Engineer: What is the target?

Analyst: It is V-type ATP synthase subunit E from the Cyanobacteriota/Melainabacteria group, or possibly one domain of it. The site is a largely helical surface mixing hydrophobic and charged side chains.

Engineer: The target sequence is: MSLAEIEKLVLKEAESEANKLRTTNKDELEHLAKLSQQKIAELKKQVDHETQLEVEQAKREILVPARQKAKKALLETKQQILSAIYSDIQKEKKLSNAELAKVREESEVATAKLLFLGTRK

Our starting minibinder, with 63 residues in three helices, is: SSPEERRRLLELAEEALDAGEAAGDGDEDLEELEEDVEEIADAVENWDEYVKLDAAIVDVVRS

Analyst: Every structure and effect here comes from computational prediction rather than measurement. Substitutions are always in the binder, and residues numbered above 63 belong to the target.

Engineer: The first step is p.Leu9Arg + p.Asp29Glu. Leu9, in helix 1, rests against Thr77, Gln80 and Ile81; Asp29, in helix 2, touches Arg67 and salt-bridges Lys71. Is binding lower or higher afterward?

Analyst: Much lower, in the prediction. Arg9 keeps only Gln80, with a hydrogen bond, and Glu29 just grazes Arg67. Lost hydrophobic packing is a plausible cause, though either substitution could contribute.

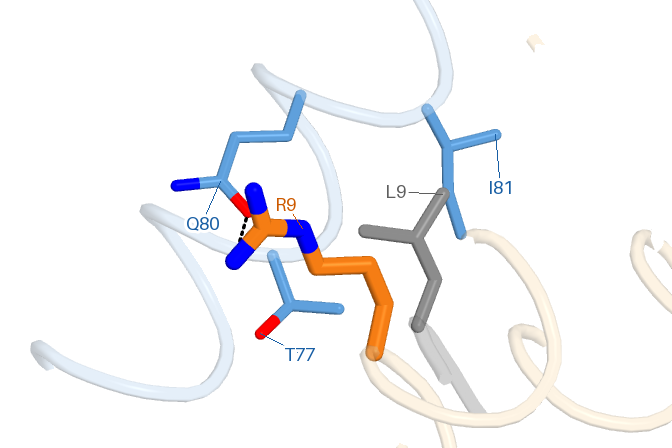
The p.Leu9Arg substitution beside Thr77, Gln80 and Ile81, with the old side chain gray, the new one orange and target residues blue. The close-ups each come from a single predicted structure, whose polar contacts are dashed; a bond that most other predictions lack is treated as absent in the text.

Engineer: Is p.Leu9Asn + p.Ala16Leu a downgrade from the baseline? Leu9 has those same contacts, and Ala16 lies against Leu74.

Analyst: Yes, a large predicted downgrade, with no reliable placement of the binder. Position 9 may need hydrophobic character, or Leu16 may crowd the interface.

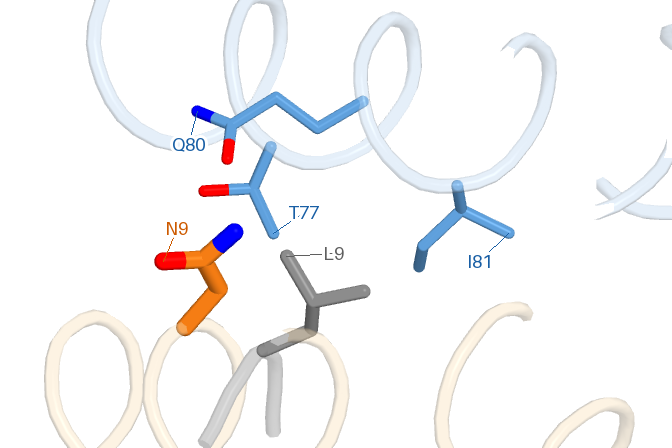
The p.Leu9Asn variant laid onto the earlier design's pose, near Thr77, Gln80 and Ile81.

Engineer: Would you expect p.Ala43Val + p.Asp54Val to loosen the hold? Ala43, in helix 2, skims Ile81, Leu115 and Phe116. Asp54, in helix 3, touches Ile89 and hydrogen-bonds to Thr111.

Analyst: No, the predicted hold tightens, and this becomes the baseline. Val43 meets Leu115, while Val54 nestles among Ile85, Tyr86, Ile89 and Thr111. Burying a charge is costly, so valine probably suits this greasy patch better than aspartate, but the credit belongs to the pair.

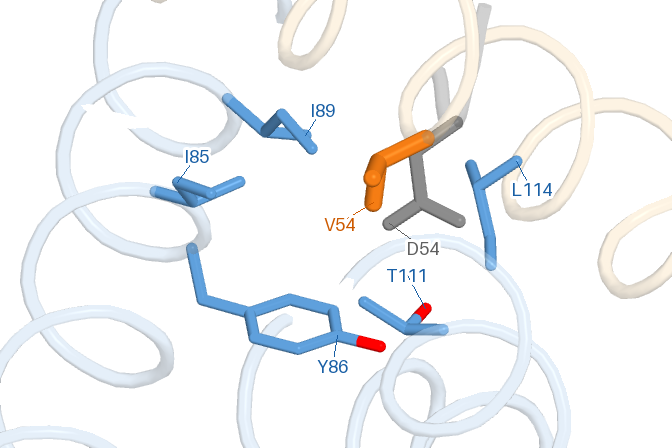
The p.Asp54Val substitution among Ile85, Tyr86, Ile89, Thr111 and Leu114.

Engineer: In p.Arg6Asp + p.Asp36Val, Arg6 now only brushes Asp88, while Asp36 touches Leu74 and salt-bridges Lys78. Is the effect on affinity positive, negative or null?

Analyst: Strongly negative, as computed, and no dependable pose emerges. Asp6 might repel Asp88, and Val36 might leave Lys78 without a polar partner.

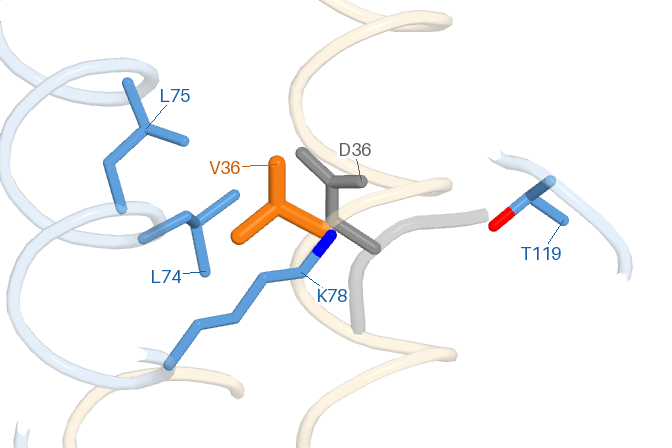
The p.Asp36Val variant laid onto the earlier design's pose, near Leu74, Leu75, Lys78 and Thr119.

Engineer: Does p.Ala13Glu + p.Glu39Gln gain affinity? Ala13 grazes Leu74 and Thr77. Glu39 salt-bridges Lys78, touches Phe116 and hydrogen-bonds to Thr119.

Analyst: No, predicted affinity is essentially unchanged. Glu13 finds no lasting partner, while Gln39 hydrogen-bonds to the Leu115 backbone and still touches Phe116 and Thr119. A new bridge from binder Asp36 to Arg120 may offset the lost one.

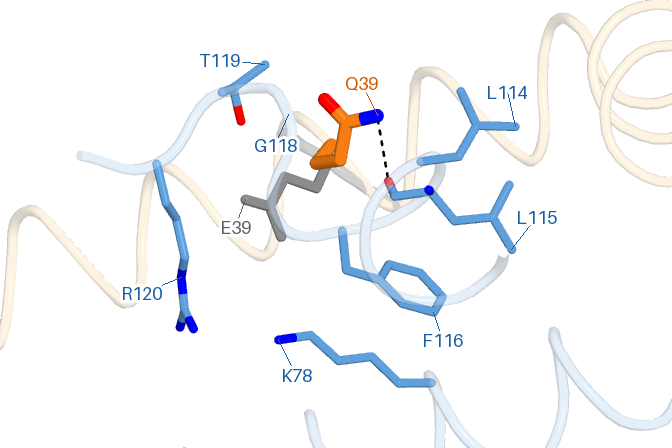
The p.Glu39Gln substitution near Lys78, Leu115, Phe116 and Thr119.

Engineer: Ala55 sits at the fringe of Ile89 and Lys93; Val58 contacts both, plus Val103. Is binding lower or higher after p.Ala55Asp + p.Val58Gly?

Analyst: Neither; it is modelled as about the same. Asp55 salt-bridges Lys93, perhaps compensating for the packing that Gly58 gives up.

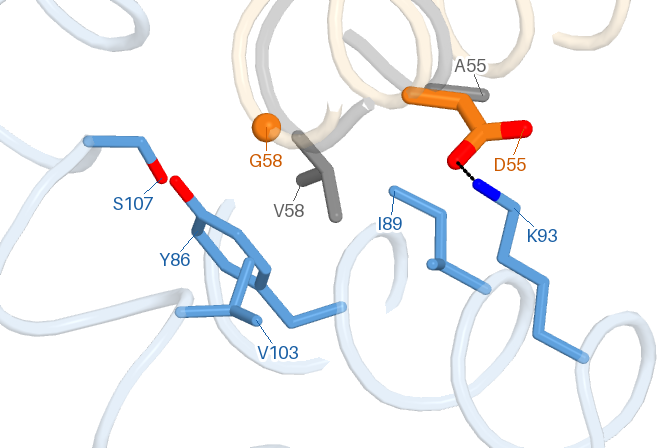
The p.Ala55Asp + p.Val58Gly pair near Ile89, Lys93 and Val103.

Engineer: Should p.Asp29Leu + p.Leu33Met count as a downgrade? Asp29 pairs with Lys71, and Leu33 rests on Ala70, Lys71 and Leu74.

Analyst: No, it is a predicted lateral move. Leu29 leans on Arg67 and Lys71, and Met33 keeps Ala70 and Leu74. The Asp29 salt bridge appears replaceable, which points suspicion for the first step toward Arg9.

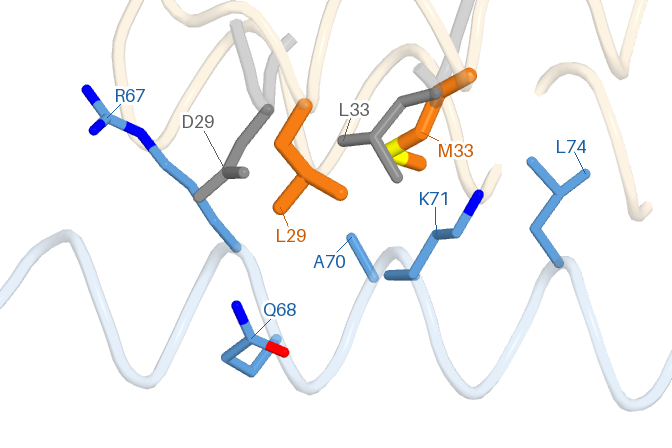
The p.Asp29Leu + p.Leu33Met pair beside Arg67, Ala70, Lys71 and Leu74.

Engineer: Would p.Ala23Phe + p.Arg62Asp loosen the hold? Binder Ala23 touches target Leu63, and binder Arg62 touches Val103.

Analyst: No, the expected hold is about the same. Phe23 shifts to target Ile62, and Asp62 hardly reaches Val103. Both lie at the ends of the site, which may explain the tolerance.

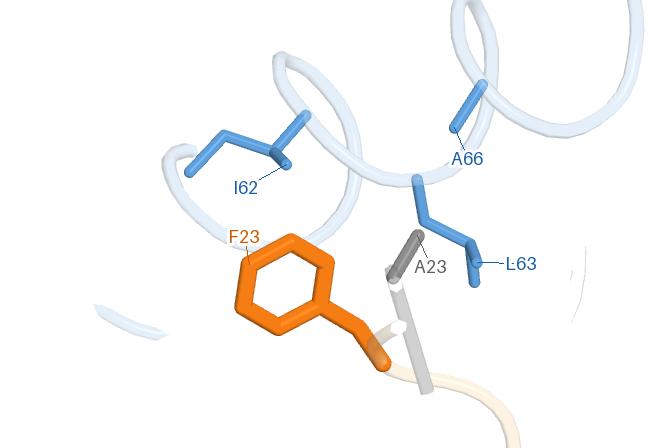
The p.Ala23Phe substitution near target Ile62, Leu63 and Ala66.

Engineer: Val43 contacts Leu115, and Asp59 salt-bridges Lys93. Is the effect of p.Val43Ile + p.Asp59Gln positive, negative or null?

Analyst: Effectively null, by prediction. Ile43 adds Phe116, but Gln59 loses the bridge and binder Ile40 loses Thr77 and Lys78. The changes may cancel.

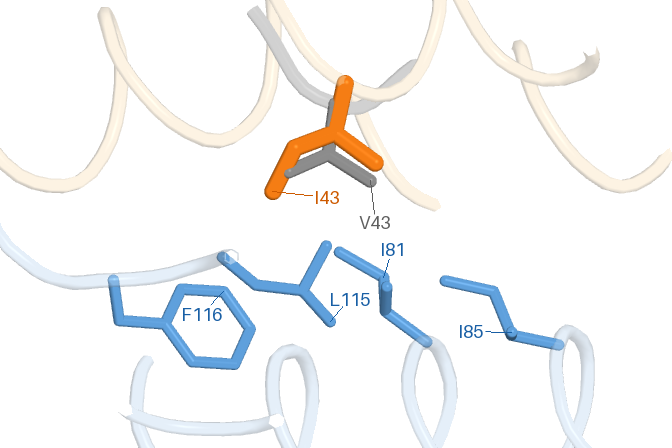
The p.Val43Ile substitution among Ile81, Ile85, Leu115 and Phe116.

Engineer: Does p.Leu9Trp + p.Arg62Leu gain affinity? Leu9 covers Thr77, Gln80 and Ile81, and binder Arg62 meets Val103.

Analyst: No, computed affinity stays level. Leu62 retains Val103. Trp9 keeps leucine's partners, adds Ala84 and hydrogen-bonds to Gln80. Together with the arginine and asparagine variants, this suggests position 9 needs hydrophobicity more than a particular size.

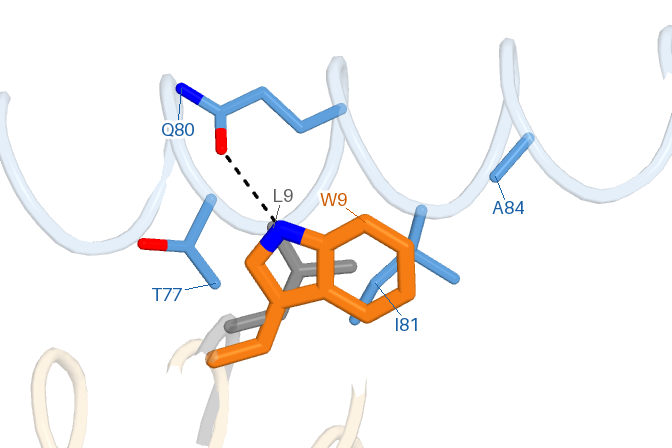
The p.Leu9Trp substitution against Thr77, Gln80, Ile81 and Ala84.

Engineer: Is binding lower or higher after p.Glu39Ala + p.Ala56Glu? Glu39 engages Lys78, Phe116 and Thr119, while Ala56 has no regular partner.

Analyst: Predicted binding is much the same. Ala39 retains only Phe116, and Glu56 stays unengaged. The glutamate's polar bonds at position 39 seem dispensable, perhaps because water competes for them.

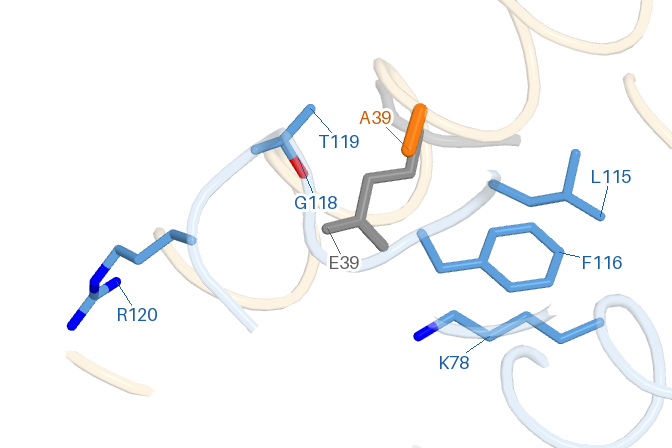
The p.Glu39Ala substitution near Lys78, Phe116 and Thr119.

Engineer: The Gly20 backbone hydrogen-bonds to Arg67, which Leu30 only brushes. Is p.Gly20Ala + p.Leu30Val a downgrade?

Analyst: No, the predicted move is sideways. Ala20 skims Ala70, and Val30 makes no persistent contact. Arg67 loses backbone bonds but pairs with binder Asp29, so it may simply trade partners.

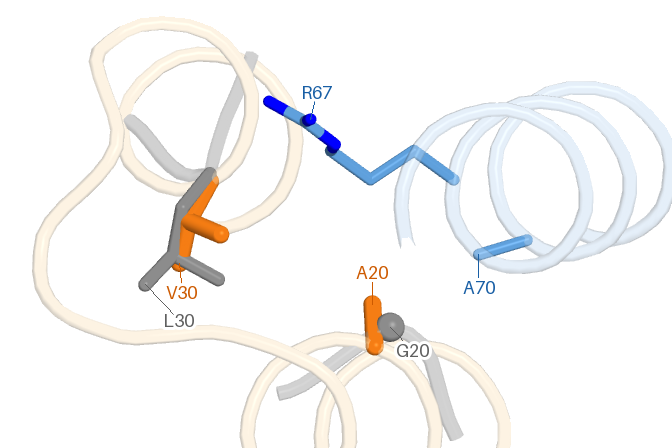
The p.Gly20Ala + p.Leu30Val pair near Arg67 and Ala70.

Engineer: Would you expect p.Ala13Val + p.Asp36Gln to loosen the hold? Ala13 lightly touches Leu74 and Thr77; Asp36 contacts Leu74 and bridges to Lys78.

Analyst: No, the modelled hold is comparable. Val13 settles against Leu74 and Thr77, and Gln36 hydrogen-bonds to Lys78. Unlike valine at position 36, glutamine offers that lysine a polar partner, which may suffice without a charge.

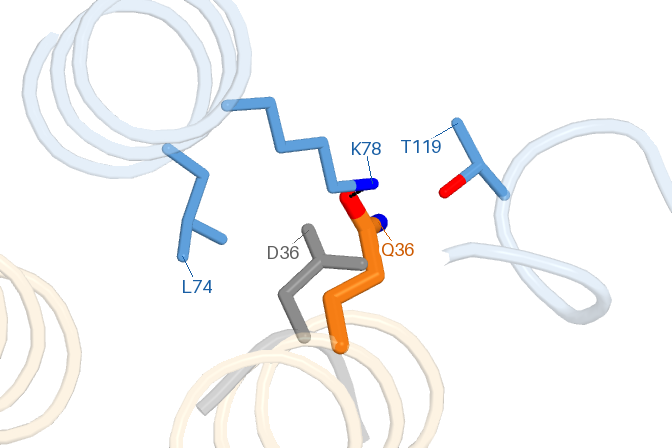
The p.Asp36Gln substitution beside Leu74, Lys78 and Thr119.

Engineer: Glu32 salt-bridges Lys71, and Ile40 lies against Thr77, Lys78 and Ile81. Is p.Glu32Leu + p.Ile40Thr positive, negative or null?

Analyst: Roughly null, as predicted. Leu32 disengages, and Thr40 makes only glancing contacts. Small gains elsewhere do not clearly explain why these losses are tolerated.

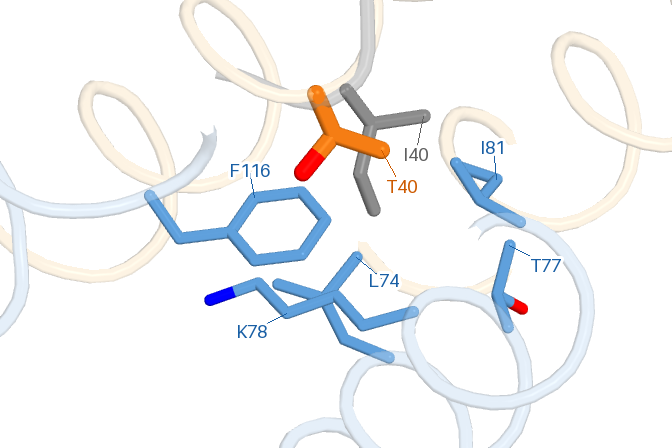
The p.Ile40Thr substitution among Leu74, Thr77, Lys78, Ile81 and Phe116.

Engineer: Does p.Leu30Arg + p.Tyr50Val gain affinity? Leu30 grazes Arg67, and Tyr50 rests on Leu115.

Analyst: No, expected affinity hardly moves. Arg30 stays peripheral, while Val50 reaches Ile85 and Leu115. A small hydrophobic side chain apparently serves here as well as a ring.

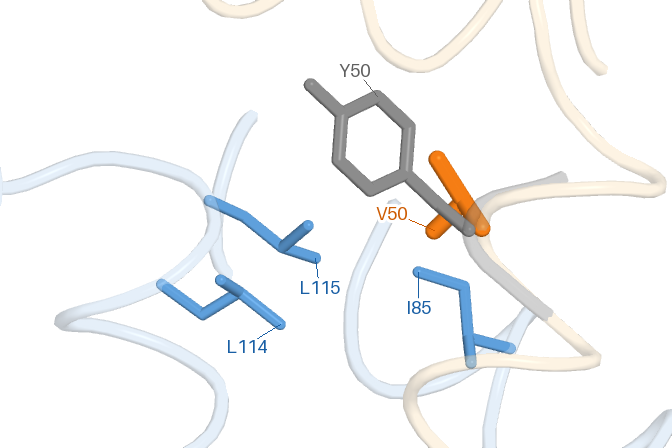
The p.Tyr50Val substitution near Ile85, Leu114 and Leu115.

Engineer: Is binding lower or higher after p.Leu33Pro + p.Ile40Val? Leu33 covers Ala70, Lys71 and Leu74; Ile40 covers Thr77, Lys78 and Ile81.

Analyst: Lower, in the prediction. Pro33 scarcely reaches Leu74, and Val40 keeps only Ile81. Since threonine is tolerated at position 40, proline is the likelier cause, as it lacks the backbone hydrogen that helix 2 needs.

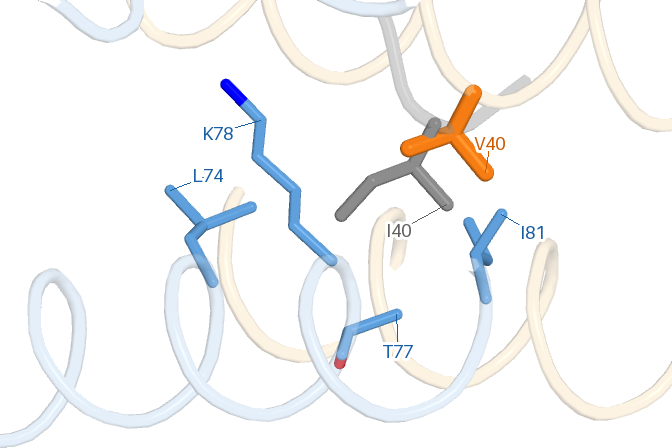
The p.Ile40Val substitution beside Leu74, Thr77, Lys78 and Ile81.

Engineer: Is p.Leu33Met + p.Glu39Ala a downgrade? Leu33 has those same partners, and Glu39 engages Lys78, Phe116 and Thr119.

Analyst: No, it is a predicted upgrade and becomes the baseline. Met33 contacts Ala70 and Leu74, and Ala39 contacts Phe116. Elsewhere, binder Ala16, Ala23 and Glu35 pick up Ala73, Ala66 and Arg120, respectively. The helices may seat better, but both substitutions also appear in neutral pairs, and the contacts do not settle why this combination helps.

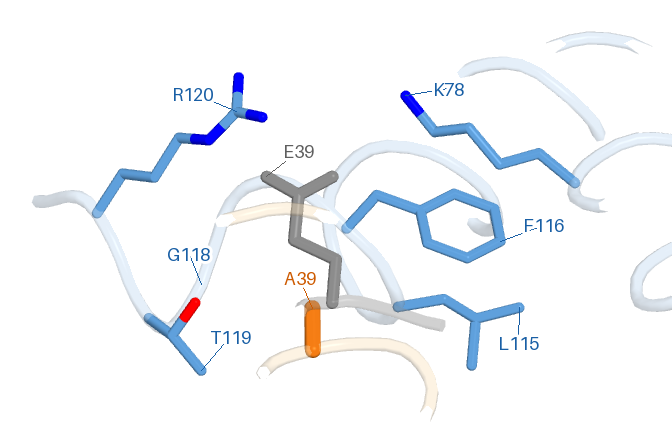
The p.Glu39Ala substitution beside Lys78, Phe116, Thr119 and Arg120.

Engineer: Which design is best overall?

Analyst: This one, carrying p.Leu33Met + p.Glu39Ala + p.Ala43Val + p.Asp54Val, is predicted to bind far better than the start. Its sequence is: SSPEERRRLLELAEEALDAGEAAGDGDEDLEEMEEDVEAIADVVENWDEYVKLVAAIVDVVRS

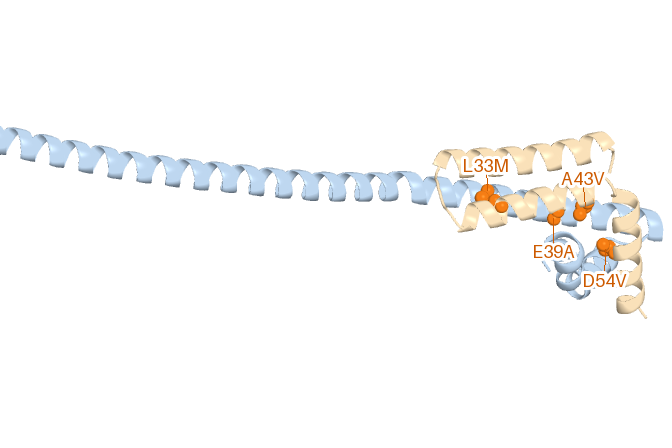
The final complex, with the target pale blue, the binder pale orange and side chains that differ from the start as orange spheres.

Engineer: What does this target want from a binder?

Analyst: The predictions favor broad hydrophobic coverage: leucine or tryptophan at binder position 9 against Ile81, Met33 on Ala70 and Leu74 together with a small Ala39 by Phe116, Val43 on Leu115, and Val54 among Ile85, Tyr86, Ile89 and Thr111. Binder Trp47 and Val51 also cover Ile85, though neither is varied. Position 36 appears to suit a polar partner for Lys78, whereas several other salt bridges look expendable.

They disfavor arginine or asparagine at position 9, proline within helix 2, and the pairing of Asp6 with Val36. Because every step changes two residues, each preference for a single position remains an inference.